A tyrosine stands out on the helical face of the bacterial toxin ParE1/3/4, offering a binder both an aromatic ring to lean on and a hydroxyl to hydrogen-bond with. Around it lie aliphatic and charged side chains, and this mixed surface is the site for a nanobody design.

Target sequence: MIDKYKITIPSVVKQDIEEIILYYQKDRNDYARQVYDRLVFRIQTLETFPEKGRIVPELQKNNIIGIREVVESYWRIIYRIENDSVIILAVIDGRRNLDDILIRKLKRKFA

Starting nanobody: EVQLVESGGGVVQPGGSLRLSCVASRITDDDSFIAWYRQTPGNQRDWLATILDSGITLYADSVKGRFTVSRDNAKNTVYLQMNSLRPEDTALYYCRDSFSSYWGQGTLVTVSS

Here is the predicted structure of the unmutated complex.
């Protein structure tokens, strides 16, 4: 029924992306650009069939329900579906994945 | 969703300069990653440059060193300064929030003798 979802990216998530870009830009400027392009593209794909992302396993373990992810390279894009919108909640490095990091990021104020 | 309006296009000779503007069409309530694109007939839009909320800038190889993106927050405006223009820069130019699906009408840049 919903053909196209609105993507909402809170300021704290934009900061997640900027930190990633800045980290690579100092030594690997071409790679920083590629990471930016890939993250933007992957996030935009959530406009259609956002249910395609799997439920985040460590959150399900902690009785946090309805939070999904899609993966771009080693980056996990964490989101929820709310009516006709997809709300991006975090972008994190899956290789350094401590449950505490993800939970801390989800507790940030989104406004 | 904030709608962005492109302006500043025109006709310019090779080697010339032009500054494009990208202005919010209503009061903005969100910061955003603003990207510039261009399109020639029959082709997809090509990404050129992005300015992040923090002021970090990214450029496509094809325009690096010739184009500069900047932001004036007091005017809710993002600029694309285009220098050393070439005939192959002739295109319809768009600005867009990187995460939005909205496209404006664009502003035409023609580089010709």
């Amino acid at each position: 029924m919903i053909d196209k979802y609105k993507i909402t990216i809170p300021s704290v998530v934009k900061q997640d992306i900027e930190e990633i870009i800045l980290y690579y830009q100092k030594d690997r400027n071409d790679y920083a650009r590629q990471v930016y392009d890939r993250l933007v593209f992957r996030i935009q794909t959530l406009e259609t069939f956002p249910e395609k992302g799997r439920i985040v396993p460590e959150l399900q373990k902690n009785n946090i329900i309805g939070i999904r992810e899609v993966v771009e390279s080693y980056w996990r894009i964490i989101y929820r579906i709310e009516n006709d919108s997809v709300i991006i909640l975090a972008v994190i490095d899956g290789r350094r994945n401590l449950d505490d990091i993800l939970i801390r990021k989800l507790k940030r104020k989104f406004a | 969703e904030v709608q962005l309006v492109e302006s500043g296009g025109g006709v310019v000779q090779p080697g010339g300069s032009l500054r494009l503007s990208c202005v919010a069409s209503r009061i903005t309530d969100d910061d955003s990653f603003i990207a510039w694109y261009r399109q020639t007939p029959g082709n997809q839009r090509d990404w050129l440059a992005t300015i992040l909320d923090s002021g970090i800038t990214l450029y496509a190889d094809s325009v690096k060193g010739r184009f500069t993106v900047s932001r004036d927050n007091a005017k809710n405006t993002v600029y694309l300064q285009m220098n050393s223009l070439r005939p192959e820069d002739t295109a319809l130019y768009y600005c867009r929030d990187s995460f939005s699906s909205y496209w404006g009408q664009g502003t035409l840049v023609t580089v010709s003798s």

All structures and outcomes here come from computational prediction, with nothing measured in the laboratory. Residues are numbered sequentially along each chain, without an antibody numbering scheme.

The tyrosine is the target's Tyr36, and at the start it meets binder residues Thr50, Leu52 and Leu58 of the CDR2 loop and Ser98 of CDR3. CDR2 also runs past target Glu18, while CDR1 lies by target Lys14. Each mutant is built on the reference, meaning the best design so far, and judged against it.

The first mutant combines Phe33Asn, Thr50Asp and Phe99Arg. In CDR1, Phe33 rests against target Lys14, Ile17 and Glu18, while Thr50 touches and hydrogen-bonds to target Tyr36. In CDR3, Phe99 sits among target Ile9, Ile17, Val40 and Ile43. Predicted affinity falls sharply, and the nanobody cannot be placed reliably. Bringing polar and charged groups to largely nonpolar surfaces is a plausible cause, though no swap can be singled out.

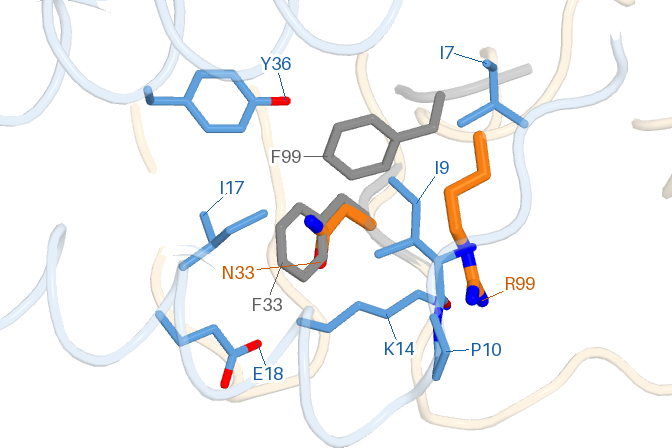
Phe99Arg and Phe33Asn are overlaid on the reference pose near target Ile9, Lys14, Ile17 and Tyr36, with old side chains gray, new ones orange and target residues blue. Only one of the repeated predictions is pictured each time, with dashes for its possible hydrogen bonds; a bond that most other predictions lack is treated as absent in the text.

Phe99Tyr adds just a hydroxyl to the ring that lies against the target's isoleucines and Val40. The mutant is a much poorer predicted binder, with no dependable pose. The likely reason is that a buried hydroxyl must give up its water, and aliphatic side chains offer no hydrogen bond in return.

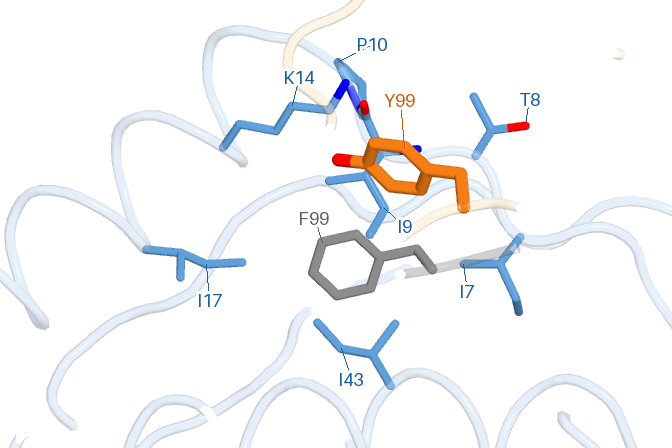
Phe99Tyr is overlaid on the reference pose among target Ile7, Ile9, Ile17 and Ile43.

Asp53Ile replaces a CDR2 residue whose backbone hydrogen-bonds to target Glu18 and whose carboxylate lies near that same acid. Predicted affinity rises, and this mutant becomes the reference. Ile53 keeps the backbone bond and adds contact with target Lys14. The swap probably relieves repulsion between like charges while giving the lysine's hydrocarbon stem a nonpolar neighbor.

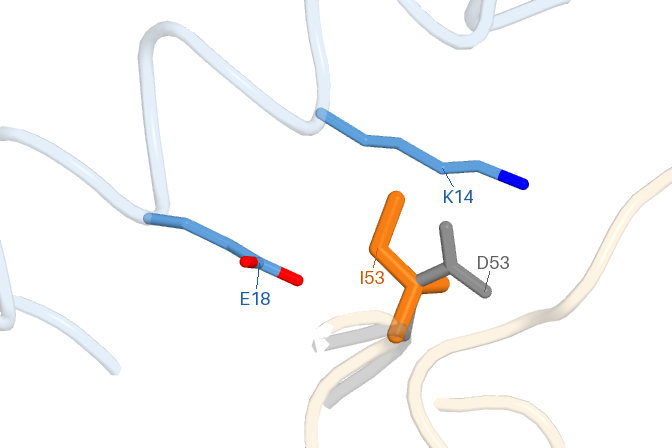
Asp53Ile is shown beside target Lys14 and Glu18.

The next mutant carries Asp30Thr, Ser54Gly and Ile56Thr. The binder's Asp30, in CDR1, has no lasting contact with the target. In CDR2, Ser54 bonds to target Glu18 through both backbone and side chain, and Ile56 leans on target Leu22. The result is a better predicted binder, and all three swaps are kept.

Thr30 still has no steady partner, Gly54 retains the backbone bond, and Thr56 lies against Glu18, bonding to it with backbone and hydroxyl. Elsewhere, binder Ser32 gains packing and a hydrogen bond with target Lys14, and binder Phe33 reaches target Tyr36. A better arrangement of donors around the glutamate may explain the gain, but the credit belongs to the set.

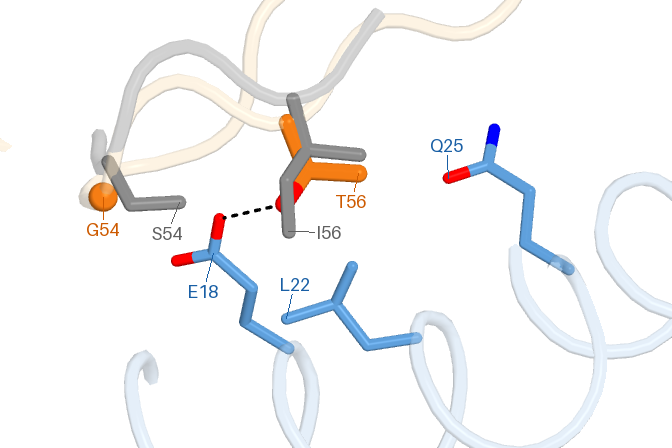
Ile56Thr and Ser54Gly appear with target Glu18, Leu22 and Gln25.

Phe33Gln and Leu52Pro come together. Phe33 now touches target Lys14, Ile17 and Tyr36, and Leu52 nestles between target Glu18, Ile21 and Tyr36. There is a large fall in predicted affinity, and no trustworthy pose emerges. Proline lacks both leucine's reach and a backbone NH, so it could disturb CDR2, although the glutamine may contribute too.

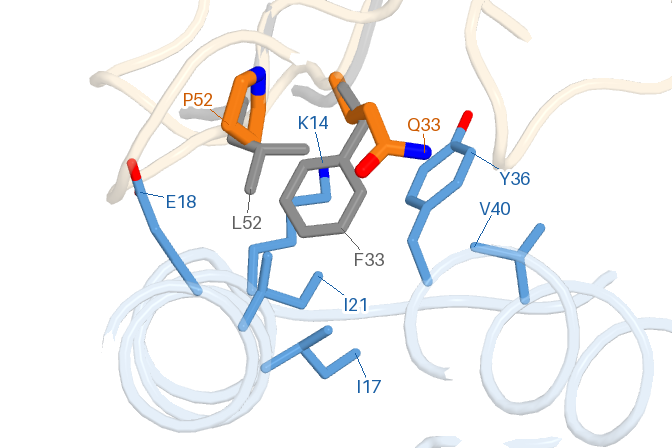
Phe33Gln and Leu52Pro are superimposed on the reference pose near target Lys14, Glu18, Ile21 and Tyr36.

Another mutant joins Phe33Ser with Thr57Leu and Tyr59Trp. Phe33 has the contacts just described, while the two CDR2 residues use their backbones, Thr57 bonding to target Gln25 and Tyr59 to target Arg33. Predicted affinity falls. Ser33 only grazes Tyr36, Leu57 keeps its backbone bond, and Trp59 merely brushes target Asn29. Binder Ser32 lets go of Lys14 and binder Thr50 loses its bond to Tyr36, although new contacts form elsewhere with target Ser11 and Tyr36. The losses seem to outweigh the gains.

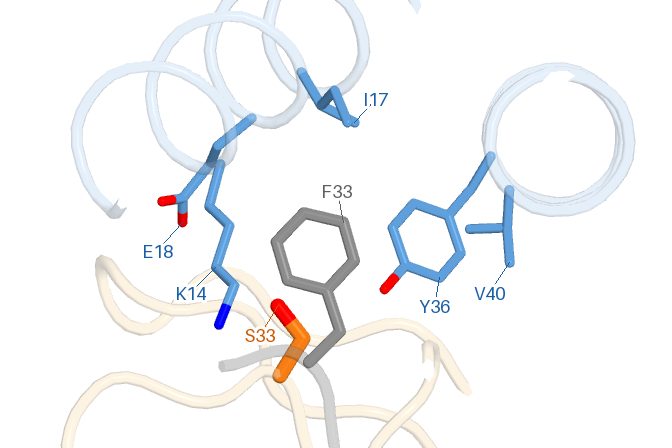
Phe33Ser is drawn with target Lys14, Ile17 and Tyr36.

Thr50Ala, Tyr59Pro and Phe99Leu are tried as a group. Thr50 hydrogen-bonds to target Tyr36, the Tyr59 backbone bonds to target Arg33, and Phe99 covers target Ile9, Lys14, Val40 and Ile43. This is a far poorer predicted binder. Ala50 touches Tyr36 without bonding to it, the Pro59 backbone bonds to target Asn29 instead, and Leu99 reaches only Ile9 and Val40. Thinner packing, the missing hydroxyl and a constrained backbone could each play a part.

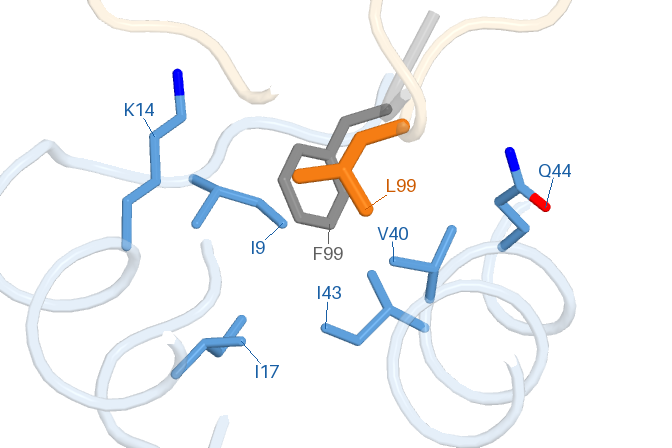
Phe99Leu faces target Ile9, Lys14, Val40 and Ile43.

Phe33Asp is paired with Thr57Val. The first swap removes the ring lying on target Lys14, Ile17 and Tyr36, and the second alters a residue whose backbone bonds to target Gln25. Predicted affinity rises, so both enter the reference. Asp33 contacts Tyr36 and hydrogen-bonds to it, and Val57 preserves the bond to Gln25. Meanwhile the binder gives up the Thr50 bond to Tyr36, the Tyr59 bond to target Arg33 and the Phe99 contact with target Ile43.

A carboxylate is a good acceptor for a tyrosine hydroxyl, and the positive Lys14 nearby may favor it further. That could explain why this mutant fares differently from those with neutral Asn, Gln or Ser here, but every swap at position 33 comes with others.

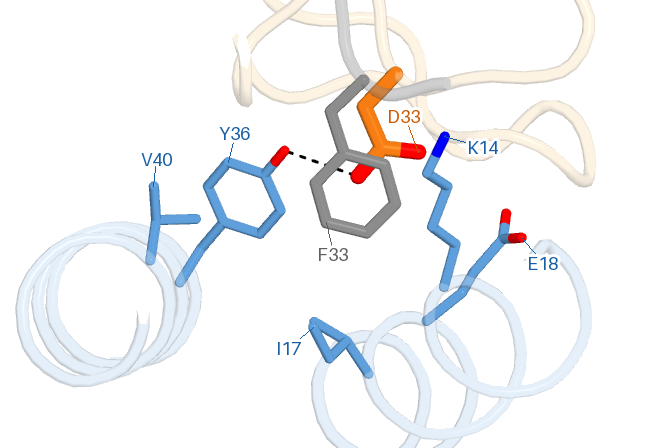
Phe33Asp is shown with target Lys14, Ile17 and Tyr36.

Gly55Ser gives a side chain to a CDR2 glycine whose backbone bonds to target Glu18. Predicted affinity is essentially unchanged, and the reference keeps its glycine. Serine makes the same bond, suggesting that the main chain does the work here.

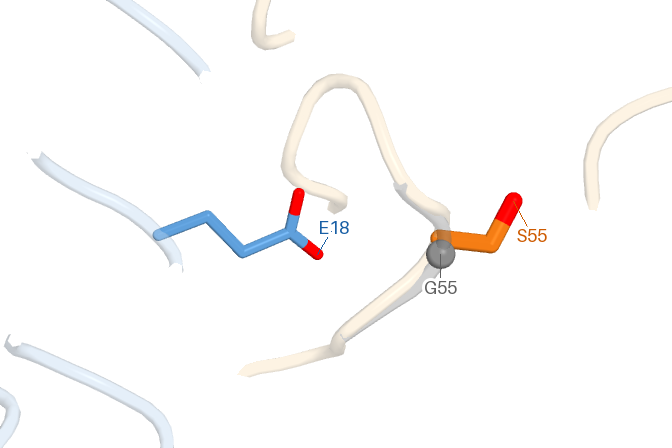
Gly55Ser sits next to target Glu18.

Leu52Arg changes the residue tucked between target Glu18, Ile21 and Tyr36. Predicted affinity falls steeply, and the binding pose becomes uncertain. Although arginine could in principle pair with Glu18, its long, charged side chain probably fits badly against the isoleucine and the tyrosine ring.

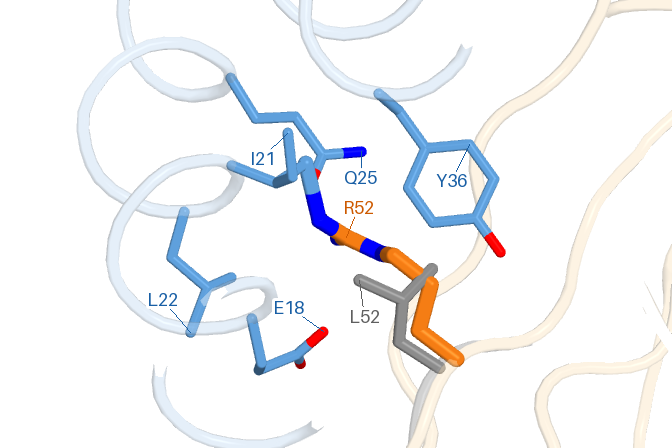
Leu52Arg is shown among target Glu18, Ile21, Leu22 and Tyr36.

Leu58Val and Phe99Glu alter separate nonpolar contacts, Leu58 with target Ile21 and Tyr36, and Phe99 with target Ile9, Lys14 and Val40. Together they make a much poorer predicted binder that has no well-defined position on the target. A charge in the aliphatic patch is probably costly, and shortening residue 58 may add to the cost.

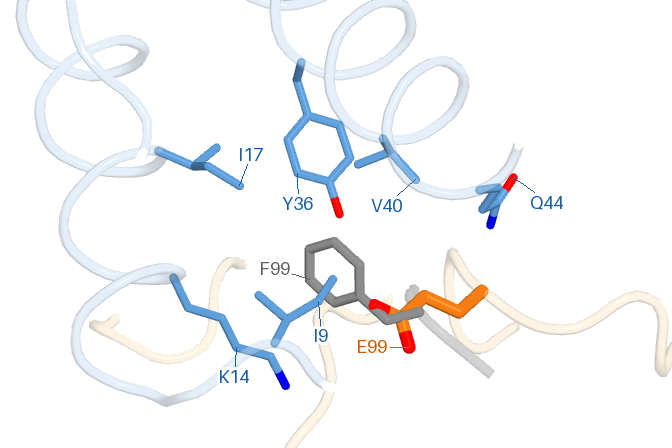
Phe99Glu appears near target Ile9, Lys14, Ile17 and Val40.

Phe99Val, on its own, trades the ring on target Ile9, Lys14 and Val40 for a small branched side chain. Predicted affinity falls. Val99 reaches only Ile9, so nonpolar character appears insufficient without the size to span the patch. The loss is milder than with tyrosine in the starting design, hinting that underfilling costs less than burying a polar group.

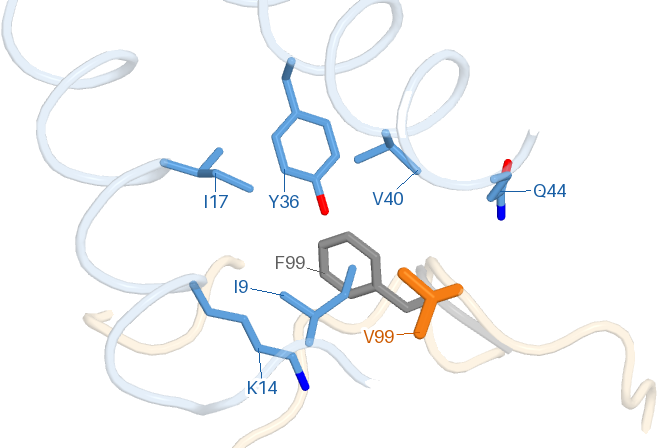
Phe99Val is drawn against target Ile9, Lys14 and Val40.

Gly55Lys, Leu58Glu and Phe99Met make up the next mutant. The Gly55 backbone bonds to target Glu18, Leu58 lies on target Ile21 and Tyr36, and Phe99 occupies its usual patch. The fall in predicted affinity is large. Lys55 keeps the backbone bond, and Met99 touches the same residues as phenylalanine. Glu58 stays on Ile21 but leaves Tyr36 for target Ala32 and Arg33, bonding to the arginine's backbone, while binder Ser98 loses its bond to Tyr36. A looser hold on the tyrosine is one possible cause, though the swaps cannot be separated.

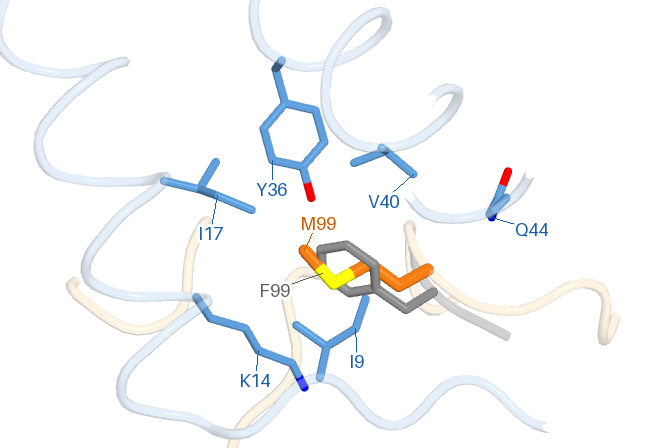
Phe99Met is shown with target Ile9, Lys14, Tyr36 and Val40.

Leu52Tyr puts an aromatic ring where leucine meets target Glu18, Ile21 and Tyr36. The mutant is a poorer predicted binder. Tyr52 keeps those partners, but binder Thr50 loses Tyr36, and binder Leu58 shifts from Ile21 and Tyr36 to target Gln25, Asn29 and Ala32. The bulkier ring seems to crowd its own neighbors, which shows why it pays to look beyond the swapped residue.

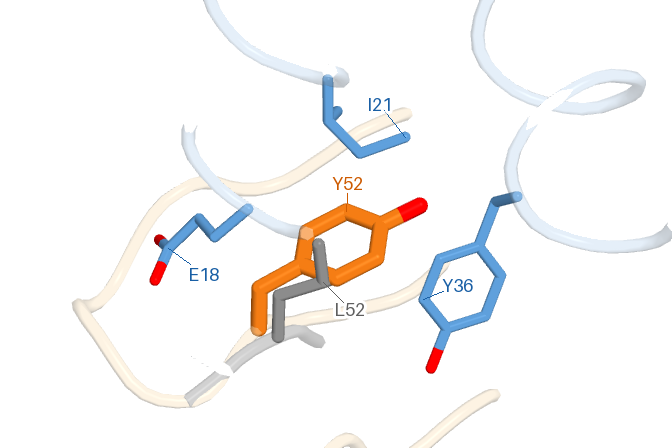
Leu52Tyr lies among target Glu18, Ile21 and Tyr36.

Gly54Leu enlarges a CDR2 residue that meets the target only through a backbone bond to Glu18. Predicted affinity holds about level, and the swap is not carried forward. Leu54 keeps the bond and touches target Gln15 and Glu18. Binder Asp31 also gains packing on target Ser11, and binder Ile53 a backbone bond to Glu18. Extra contacts evidently need not improve a prediction.

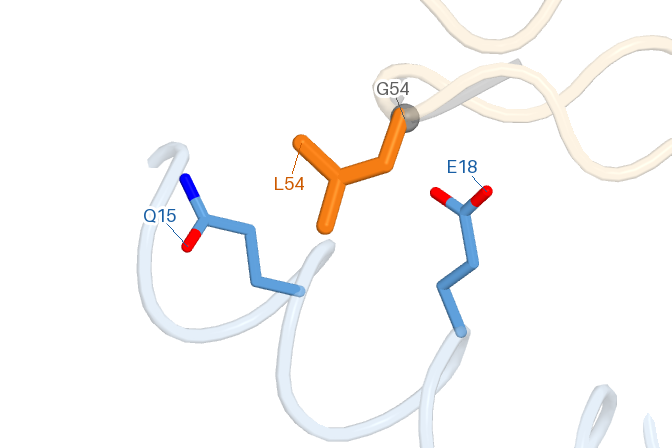
Gly54Leu is shown beside target Gln15 and Glu18.

Gly54Asn places an amide at the same position, where the glycine backbone bonds to target Glu18. Predicted affinity falls sharply. Asn54 retains its own bond, but binder Gly55 and Thr56 lose their backbone bonds to Glu18. Binder Ile53 also leaves target Gln15, and binder Leu58 picks up target Gln25. Since leucine is tolerated, size is an unlikely explanation, and asparagine may instead reshape the turn around the glutamate.

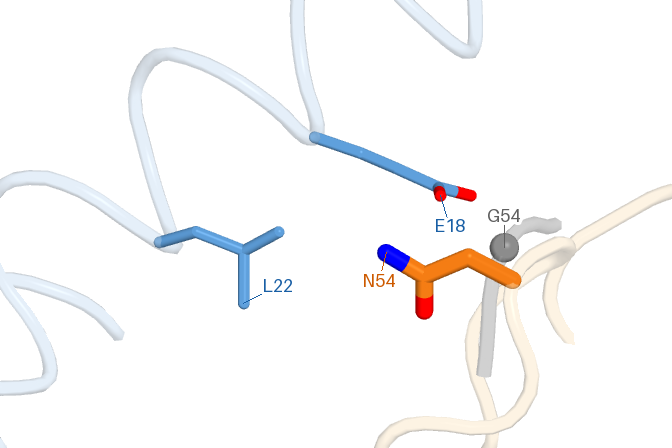
Gly54Asn appears with target Glu18 and Leu22.

Asp31Val replaces a CDR1 residue that hydrogen-bonds to target Ser11. The mutant is neither a better nor a poorer predicted binder, so the reference stands. Val31 makes no persistent contact, which suggests that the bond contributes little.

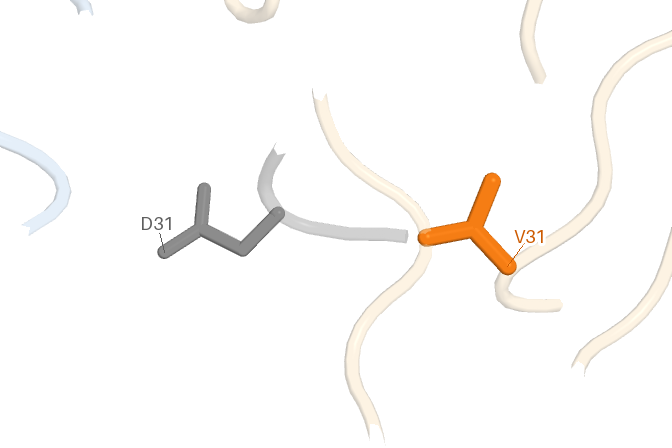
Asp31Val is shown with the old binder laid onto the new pose and no target residue near enough to draw.

The best design overall carries Asp30Thr, Phe33Asp, Asp53Ile, Ser54Gly, Ile56Thr and Thr57Val. It is a far better predicted binder than the start, and its interface is modelled with confidence.

Final nanobody: EVQLVESGGGVVQPGGSLRLSCVASRITDTDSDIAWYRQTPGNQRDWLATILIGGTVLYADSVKGRFTVSRDNAKNTVYLQMNSLRPEDTALYYCRDSFSSYWGQGTLVTVSS

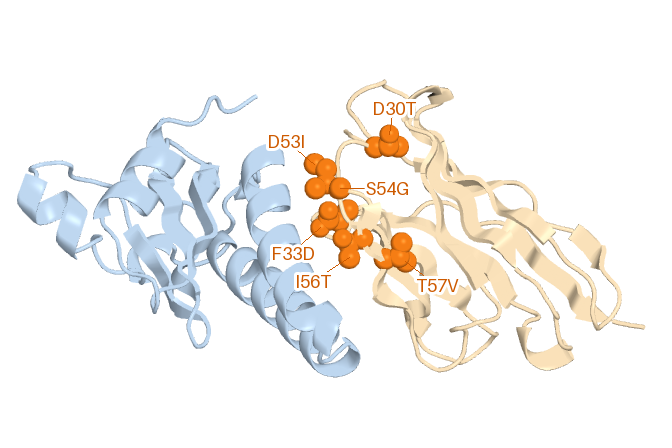
The whole final complex shows the target in pale blue and the binder in pale orange, with side chains that differ from the start as orange spheres.

The predictions favor a binder that serves three parts of this target. For the aliphatic patch around target Ile9 and Val40, they favor a large, wholly nonpolar side chain at binder position 99, where no mutant lacking phenylalanine matches its reference. Around target Tyr36 and Ile21, they favor leucine at binder position 52. On the weaker evidence of combined swaps, they also favor Leu58 and Thr50 for packing there, with Asp33 joining Ser98 in hydrogen-bonding to the tyrosine. Around target Glu18, they favor a CDR2 turn that offers the backbone of residues 54 to 56 and the Thr56 hydroxyl, with nonpolar Ile53 in place of an acid.

Binder positions 31, 54 and 55 accept valine, leucine and serine respectively, with no predicted gain. The changes to avoid, by these predictions, are a polar or small side chain at 99, a bulky or charged one at 52, a negative charge at 53, and asparagine at 54.